# Shaping a minibinder against TsaE

This site on TsaE, a tRNA threonylcarbamoyladenosine biosynthesis protein from Alphaproteobacteria, poses a mixed chemical problem. A loop presents backbone groups and hydroxyls that need hydrogen-bond partners, aromatic and aliphatic side chains offer nonpolar surface, and acidic helices lie alongside. A 93-residue helical minibinder has to accommodate all three. All structures and binding effects described here are computed, and none has been measured.

Target sequence: METWGASELAGEAETAAAARRLAPLLRPGDCLLLSGEIGAGKSTFARALIRAALGDEEAEVPSPTFTLVQPYAAPVAEIWHADLYRLGDPGEVAELGLWEALEDGAICLIEWPERLEGSTPVGALHLHLQAGEHAHRLALSGPQAWRDRLEAAFDPV

Starting binder: MREIDLSALEKATDQEEVIEQMERLKLAMRERLDELEEEDPEHAELYAAYRREFEFAAPAYLSLAREGSARKIRTAKSQFIIMMRRMLRALFQ

Co-folded model of the target and the binder:
């Protein structure tokens, strides 16, 4: 998959700042797939994104490690935060209702999207957090429509 | 008696029934976690972690069921059932 956007993230503050830059660009029906190793900053990114979308930097955003999915009522749309790390059976995904939520105009933010085994929406934005020696790196890929939307707010690679 | 029976929620189809059963199961799980913490204090921190996540998630699903369309009510019901099954499997395995 071709990366067309990137940011270097020196620490948690930079990870959170990247998420806050993305939040105002979200639209109903968006799907965001957040991948990366354990410790790469996925939860920090997700928390900052949801807080920014809610307009509440004090909002509690725990990882839904046992529940797998947590909905939030944001002004732009409902945000369904999924963390699929503990997903044991890919068949369980169908019962989570994520795709029905997208059809209803919800935004889905999905951590550990590899558990979907390739069953992802065609129009999804892919966000990959990579650990590096000096800093972490956020890599962006996905359809041209996403690239066009983010190019106005982010510098191209 | 410590069985939590999901069958009434599984069969519920209208909004009022779904909400009623979700409220009943929320209280039942809370009561069961209280019992586990008393009966097995050696694992109290584990039960507290499950309680924190459950107490955060359950009200959100109830809100969705109360204010949602028919599709959103079915989704909230389905996700609540999945959450309950996962917790029961983990706590009573």
């Amino acid at each position: 998959m071709e990366t067309w956007g990137a940011s270097e993230l020196a620490g948690e503050a930079e990870t959170a700042a990247a998420a806050r830059r993305l939040a105002p660009l979200l639209r109903p029906g968006d799907c965001l797939l957040l991948s990366g190793e354990i410790g790469a900053g996925k939860s920090t990114f997700a928390r900052a994104l949801i807080r920014a979308a809610l307009g509440d930097e004090e909002a509690e955003v725990p990882s839904p490690t046992f529940t797998l999915v947590q909905p939030y009522a944001a002004p732009v749309a409902e945000i369904w935060h999924a963390d699929l790390y503990r997903l044991g059976d890919p068949g369980e995904v169908a019962e989570l209702g994520l795709w029905e939520a997208l059809e209803d105009g919800a935004i889905c933010l999905i951590e550990w999207p590899e558990r979907l085994e390739g069953s992802t929406p065609v129009g999804a934005l892919h966000l990959h957090l990579q650990a590096g020696e000096h800093a972490h790196r956020l890599a962006l890929s996905g359809p041209q429509a996403w690239r066009d939307r983010l190019e106005a707010a982010f510098d191209p690679v | 008696m410590r069985e939590i029976d999901l069958s009434a929620l599984e069969k519920a189809t209208d909004q009022e029934e779904v909400i009623e059963q979700m409220e009943r199961l929320k209280l039942a799980m809370r009561e069961r976690l209280d019992e586990l913490e008393e009966e097995d204090p050696e694992h109290a921190e584990l039960y507290a972690a499950y309680r924190r996540e459950f107490e955060f998630a359950a009200p959100a699903y109830l809100s969705l069921a109360r204010e949602g369309s028919a599709r959103k009510i079915r989704t909230a019901k389905s996700q609540f059932i999945i959450m309950m099954r996962r917790m029961l499997r983990a706590l009573f395995q």

Each design is made from and compared with the baseline, the best binder so far. Substituted residues belong to the binder, and the partners they contact belong to the target.

## Design 1

Problem: Glu53 lies against target residues Pro64 through Thr67, hydrogen-bonding to the backbone of Thr65, Phe66 and Thr67 and to both threonine side chains. What does Glu53→Arg do?

Solution: Predicted binding is weaker. Arg53 rests on Pro62 and Phe66 without those hydrogen bonds. A carboxylate can accept bonds from several backbone NH groups, which probably suits this loop better than arginine, a donor.

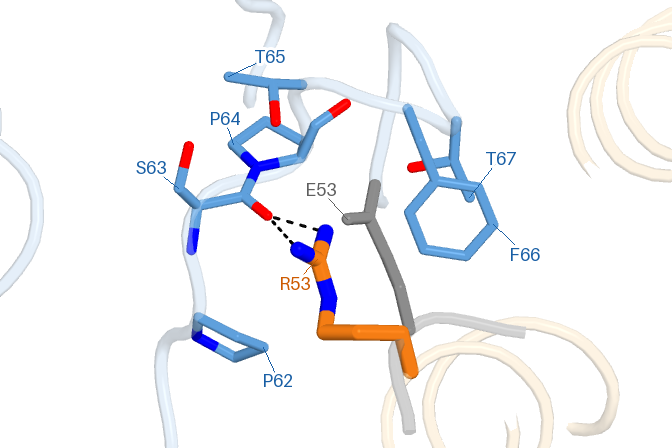
Binder Glu53→Arg beside target Pro62 through Thr67, with the old side chain gray, the new one orange and target residues blue. In every panel, a dashed line is a polar contact in that particular model; the text follows the consensus of the predictions, so the two can differ.

## Design 2

Problem: Gln79, on helix 4, touches Val69, Trp80 and Leu96 and hydrogen-bonds to the Leu96 backbone. How does Gln79→Asn fare?

Solution: The modelled interface improves, and this becomes the baseline. Asn79 keeps both interactions with Leu96 but leaves Val69 and Trp80. The shorter amide may make the same bond while letting the helix settle more comfortably.

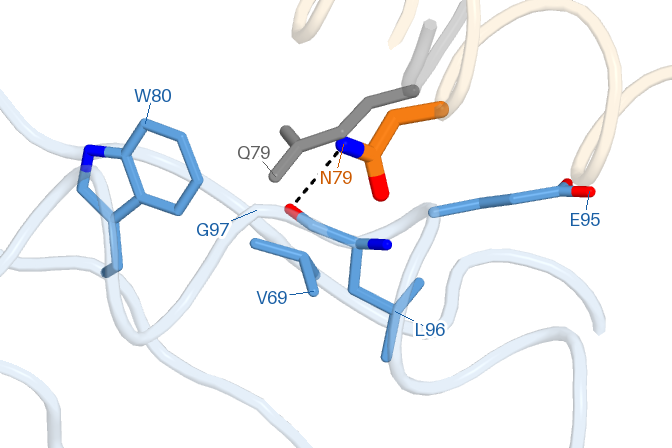
Binder Gln79→Asn near target Val69, Trp80 and Leu96.

## Design 3

Problem: Tyr50, on helix 3, leans on Phe66. What follows from Tyr50→Trp?

Solution: Predicted binding is about the same, so tyrosine stays. Tryptophan also meets Phe66, and either aromatic ring seems sufficient.

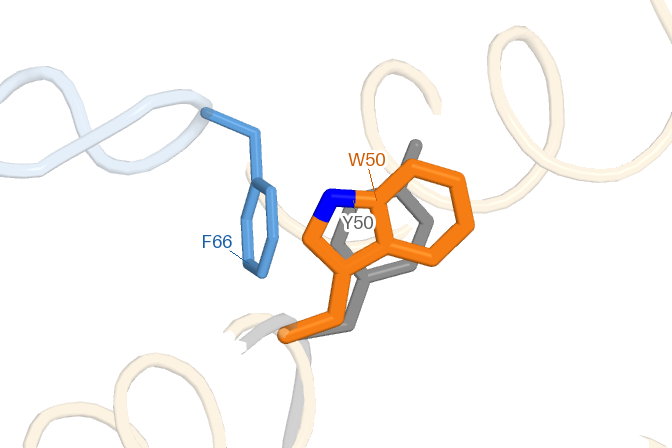
Binder Tyr50→Trp with target Phe66.

## Design 4

Problem: Binder Arg86 contacts Phe66, Leu68 and the target's own Arg86, hydrogen-bonding to the backbones of the first and last. What is the effect of Arg86→Phe?

Solution: It is predicted to weaken binding. The ring still touches Phe66 and Leu68 but makes no hydrogen bonds. A rigid, bulky group may fit poorly beside the loop.

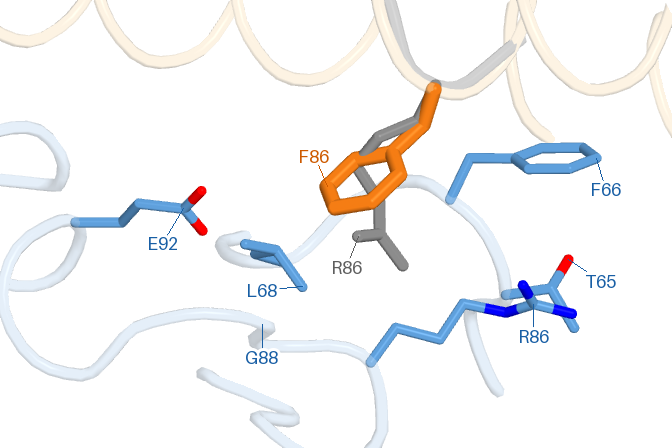
Binder Arg86→Phe near target Phe66, Leu68 and Arg86.

## Design 5

Problem: Arg89 has no lasting contact with the target. Does Arg89→Glu matter?

Solution: The modelled interface is essentially unchanged, and the baseline stands. Glu89 also lacks a partner, which probably explains why reversing the charge matters little.

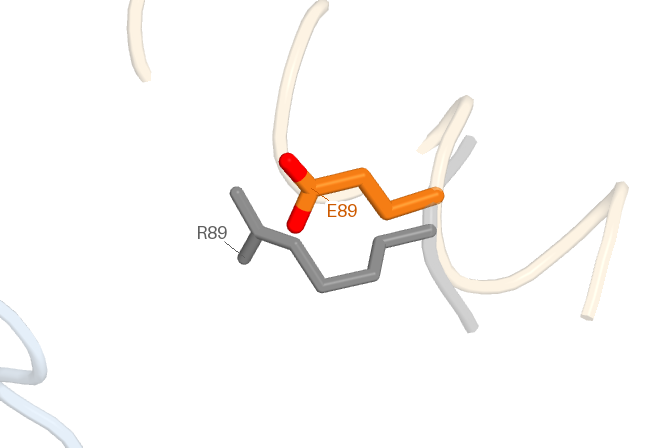
Binder Arg89→Glu, with no target residue near enough to draw.

## Design 6

Problem: Ala57, on helix 3, only grazes Thr67 and Gln70. What happens with Ala57→Ile?

Solution: The modelled interface deteriorates. Isoleucine makes fuller contact with both, but its branched hydrocarbon may crowd these polar residues without offering a hydrogen bond.

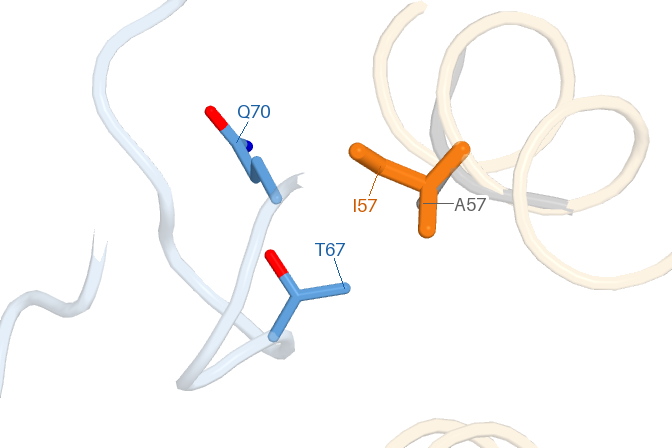
Binder Ala57→Ile with target Thr67 and Gln70.

## Design 7

Problem: Glu3 sits in a loop near the binder's N-terminus, without a steady partner. What does Glu3→Pro do?

Solution: Predicted binding hardly moves, and the substitution is dropped. Proline makes no contact either, so any stiffening it brings appears irrelevant to the interface.

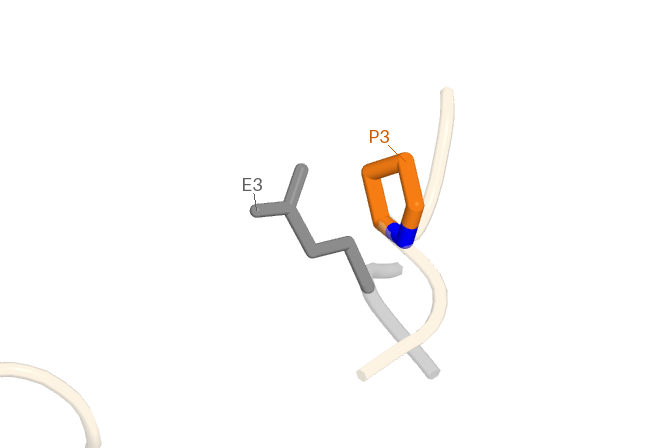
Binder Glu3→Pro, with no target residue in drawing range.

## Design 8

Problem: Ala28 is off the interface, Ala57 brushes Thr67 and Gln70, and binder Arg86 bonds to the target backbone. How does Ala28→Glu + Ala57→Ser + Arg86→Gly compare?

Solution: Predicted binding stays level, and the baseline is kept. Glu28 touches nothing, Ser57 hydrogen-bonds to Thr67 and Gln70, and Gly86 only skims Phe66. Binder Tyr61 loses contact with Pro71. Gains and losses may cancel, or the arginine's bonds may be dispensable.

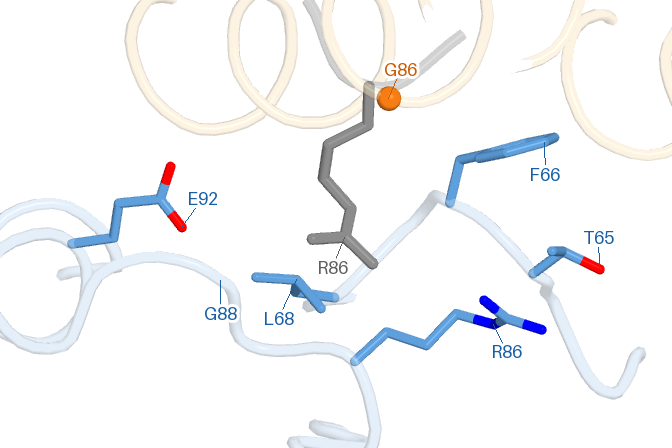
Binder Arg86→Gly near target Phe66, Leu68 and Arg86.

## Design 9

Problem: Glu53 bonds to the target loop, Ser78 touches Glu95, and Ile82 lightly meets Leu68, Glu92, Glu95 and Leu96. What comes of Glu53→Arg + Ser78→Ala + Ile82→Leu?

Solution: Predicted binding is much weaker. Arg53 bonds to Thr67 but loses the backbone network, Ala78 scarcely reaches Glu95, and Leu82 rests on Leu96. Design 1 implicates the arginine, although the other substitutions may add to the loss.

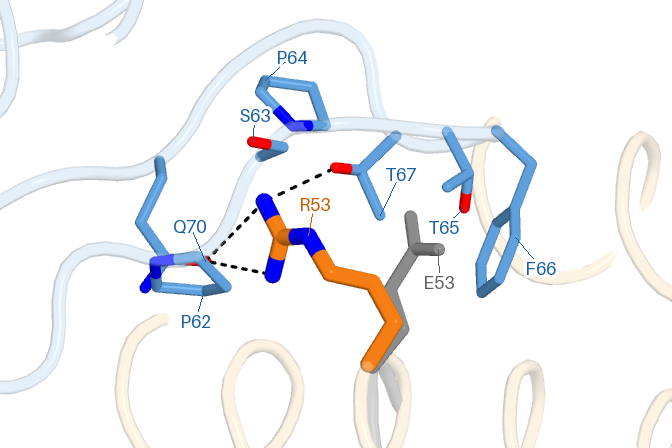
Binder Glu53→Arg with target Pro62 through Thr67 and Gln70.

## Design 10

Problem: Arg71, on helix 4, touches Glu100 and forms salt bridges with Glu103 and Asp104. What is the result of Arg71→Ser?

Solution: The modelled interface holds steady, and arginine stays. Ser71 hydrogen-bonds to Asp104. The lost salt bridges may be worth little because water competes for the charges.

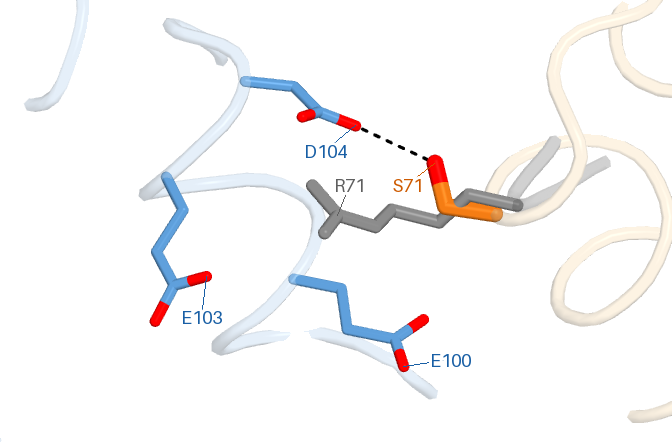
Binder Arg71→Ser with target Glu100, Glu103 and Asp104.

## Design 11

Problem: With Arg71 again paired to Glu103 and Asp104, how does Arg71→Gln fare?

Solution: Predicted binding is again similar, leaving the baseline in place. Gln71 merely touches Glu100, further suggesting that this acidic patch does not require a positive partner.

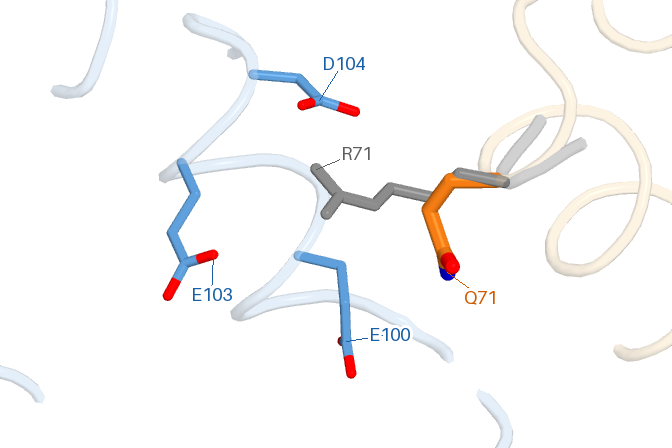
Binder Arg71→Gln with target Glu100, Glu103 and Asp104.

## Design 12

Problem: Phe56 covers Glu60, Pro62, Gln70 and Tyr72, Ala60 touches Pro71, and binder Arg86 lies against Phe66 and Leu68. What does Phe56→Gln + Ala60→Tyr + Arg86→Glu do?

Solution: The modelled interface deteriorates sharply. Gln56 retains only Pro62, Tyr60 touches Pro71, and Glu86 keeps only Phe66. Binder Tyr61 and Leu64 lose Pro71 and Trp80, respectively. Lost aromatic cover and crowding at position 60 are plausible causes, but neither is isolated.

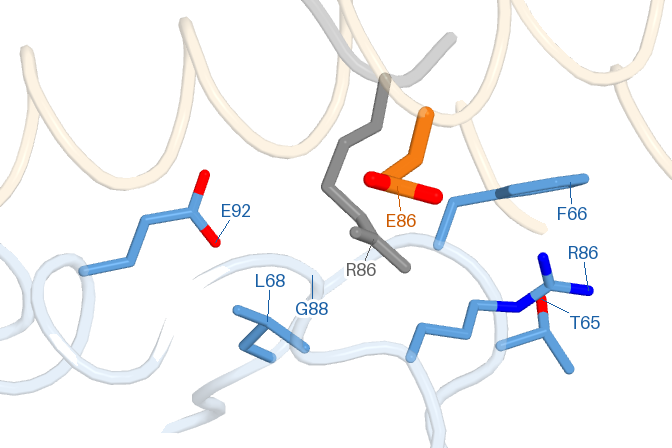
Binder Arg86→Glu near target Phe66, Arg86 and Glu92.

## Design 13

Problem: Tyr61 touches Pro71 and bonds to the Val69 backbone, Leu64 meets Trp80, and binder Arg86 bonds to the target backbone. What follows from Tyr61→Lys + Leu64→Phe + Arg86→Gln?

Solution: The combination is predicted to weaken binding greatly. Lys61 keeps the Val69 bond but trades Pro71 for Thr67. Phe64 spans Pro71, Glu78 and Trp80, Gln86 touches only Phe66, and binder Ala60 loses Pro71. Disturbed packing around that proline may be responsible, though no single substitution can be blamed.

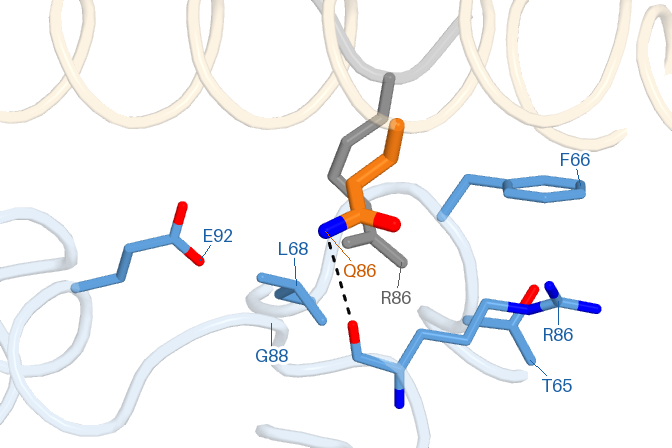
Binder Arg86→Gln near target Phe66, Leu68 and Arg86.

## Design 14

Problem: Glu67, on helix 3, sits near the like charge of target Glu78. What is the effect of Glu67→Gln?

Solution: Predicted binding changes little, and the substitution is not kept. Gln67 hydrogen-bonds to Glu78, but the original repulsion was perhaps already well screened by water.

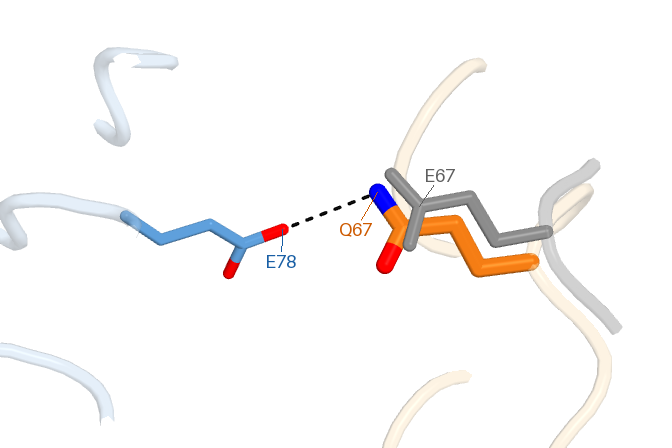
Binder Glu67→Gln with target Glu78.

## Design 15

Problem: Tyr50 touches Phe66, Glu53 bonds to the loop around it, and binder Arg86 contacts Phe66 and Leu68. How does Tyr50→His + Glu53→Gln + Arg86→Val compare?

Solution: Predicted binding is far weaker. His50 still meets Phe66, Val86 touches Leu68, and Gln53 bonds to the backbone at Ser63 and Thr65 through Thr67. With so much retained, the contacts do not readily explain the drop. A neutral amide may bond less strongly than a carboxylate, but that change is not tested alone.

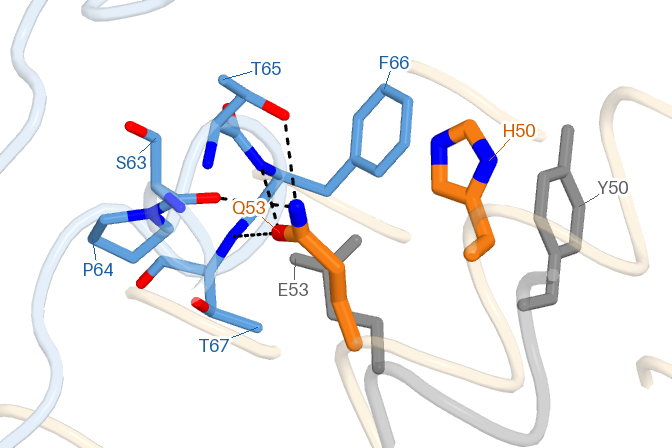
Binder Glu53→Gln + Tyr50→His with target Ser63 through Thr67.

## Design 16

Problem: Lys11 and Ala58 have no steady partners, while binder Arg86 contacts Phe66, Leu68 and target Arg86. What happens with Lys11→Arg + Ala58→Ser + Arg86→Gly?

Solution: The modelled interface improves, and all three enter the baseline. Arg11 and Ser58 touch nothing, and Gly86 only grazes Phe66, so no new contact explains the gain. Removing bulk or a charge near target Arg86 could help, but the same glycine accompanies no gain in Design 8, and credit remains shared.

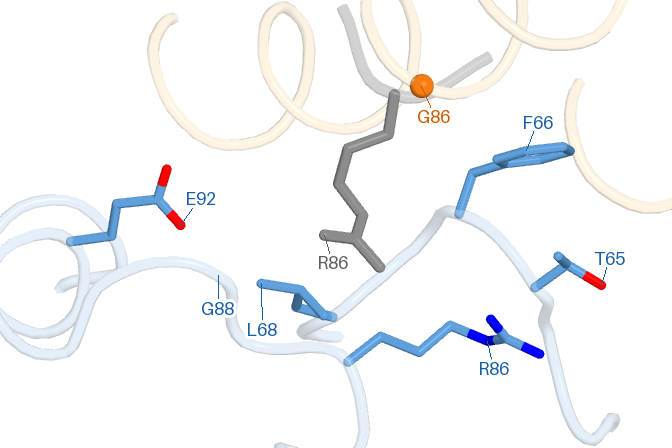
Binder Arg86→Gly near target Phe66, Leu68 and Arg86.

## Design 17

Problem: Thr75, on helix 4, rests against Trp80. What does Thr75→Ala do?

Solution: Predicted binding is stronger, and the baseline takes the alanine. Ala75 still touches Trp80, while binder Leu64 gains Pro71, Asn79 gains Val69, and Lys72 forms a salt bridge with Glu78. The smaller side chain probably lets the surfaces close together.

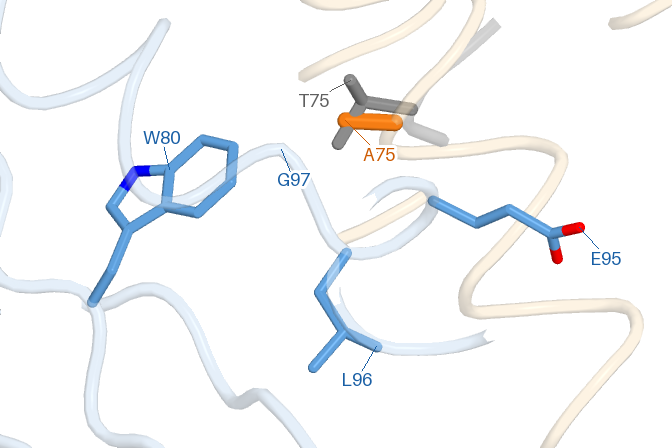
Binder Thr75→Ala near target Trp80 and Leu96.

## Design 18

Problem: Ala57 brushes Thr67 and Gln70, Ala60 touches Pro71, and Asn79 meets Val69 and Leu96, bonding to the latter's backbone. What comes of Ala57→Ser + Ala60→Gly + Asn79→Leu?

Solution: Predicted binding is weaker, so the baseline stands. Ser57 bonds to Thr67 and Gln70, Gly60 nearly loses Pro71, and Leu79 keeps its packing without the backbone bond. Either loss could contribute, as could glycine loosening the helix.

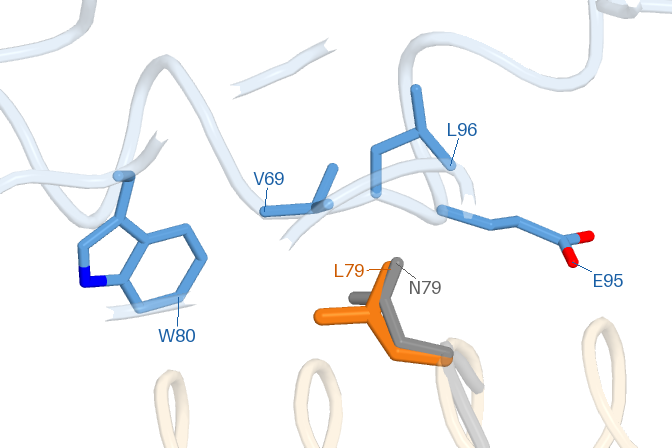
Binder Asn79→Leu near target Val69, Trp80 and Leu96.

## What this target wants

The best binder is Design 17, carrying Lys11→Arg + Ala58→Ser + Thr75→Ala + Gln79→Asn + Arg86→Gly. Its interface is modelled with confidence, and its predicted binding is much stronger than that of the starting binder.

Final sequence: MREIDLSALERATDQEEVIEQMERLKLAMRERLDELEEEDPEHAELYAAYRREFEFASPAYLSLAREGSARKIRAAKSNFIIMMRGMLRALFQ

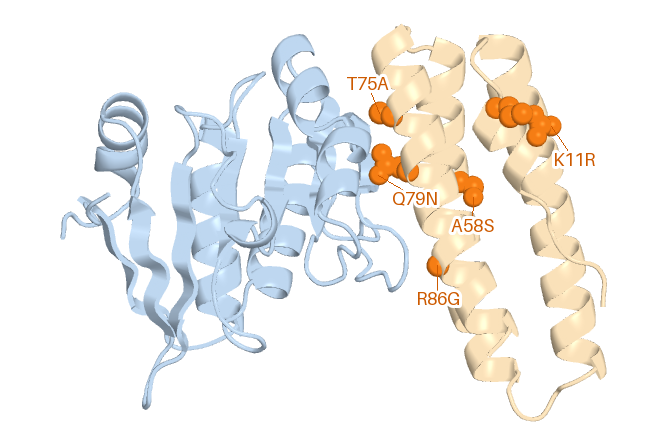
The final complex, with the target pale blue, the binder pale orange and side chains that differ from the start as orange spheres.

On binder helix 3, the predictions favor Glu53 as a hydrogen-bond acceptor for the target's Thr65–Thr67 loop, tyrosine or tryptophan at 50 against Phe66, and a small residue at 57. Phe56, Ala60, Tyr61 and Leu64 cover the surface around target Pro62, Pro71 and Trp80. They appear worth preserving, although they are only changed in combinations.

On helix 4, the predictions favor compact side chains: alanine at 75 against Trp80, and asparagine at 79 bonding to the Leu96 backbone. Glycine at 86 is compatible with the best modelled interface, though its own contribution is unresolved. Removing the charge at 67 or 71, or reversing it at 89, makes little predicted difference.

The predictions argue against arginine at 53, isoleucine at 57 and phenylalanine at 86. Overall, they favor a close fit with well-placed backbone hydrogen bonds over added bulk.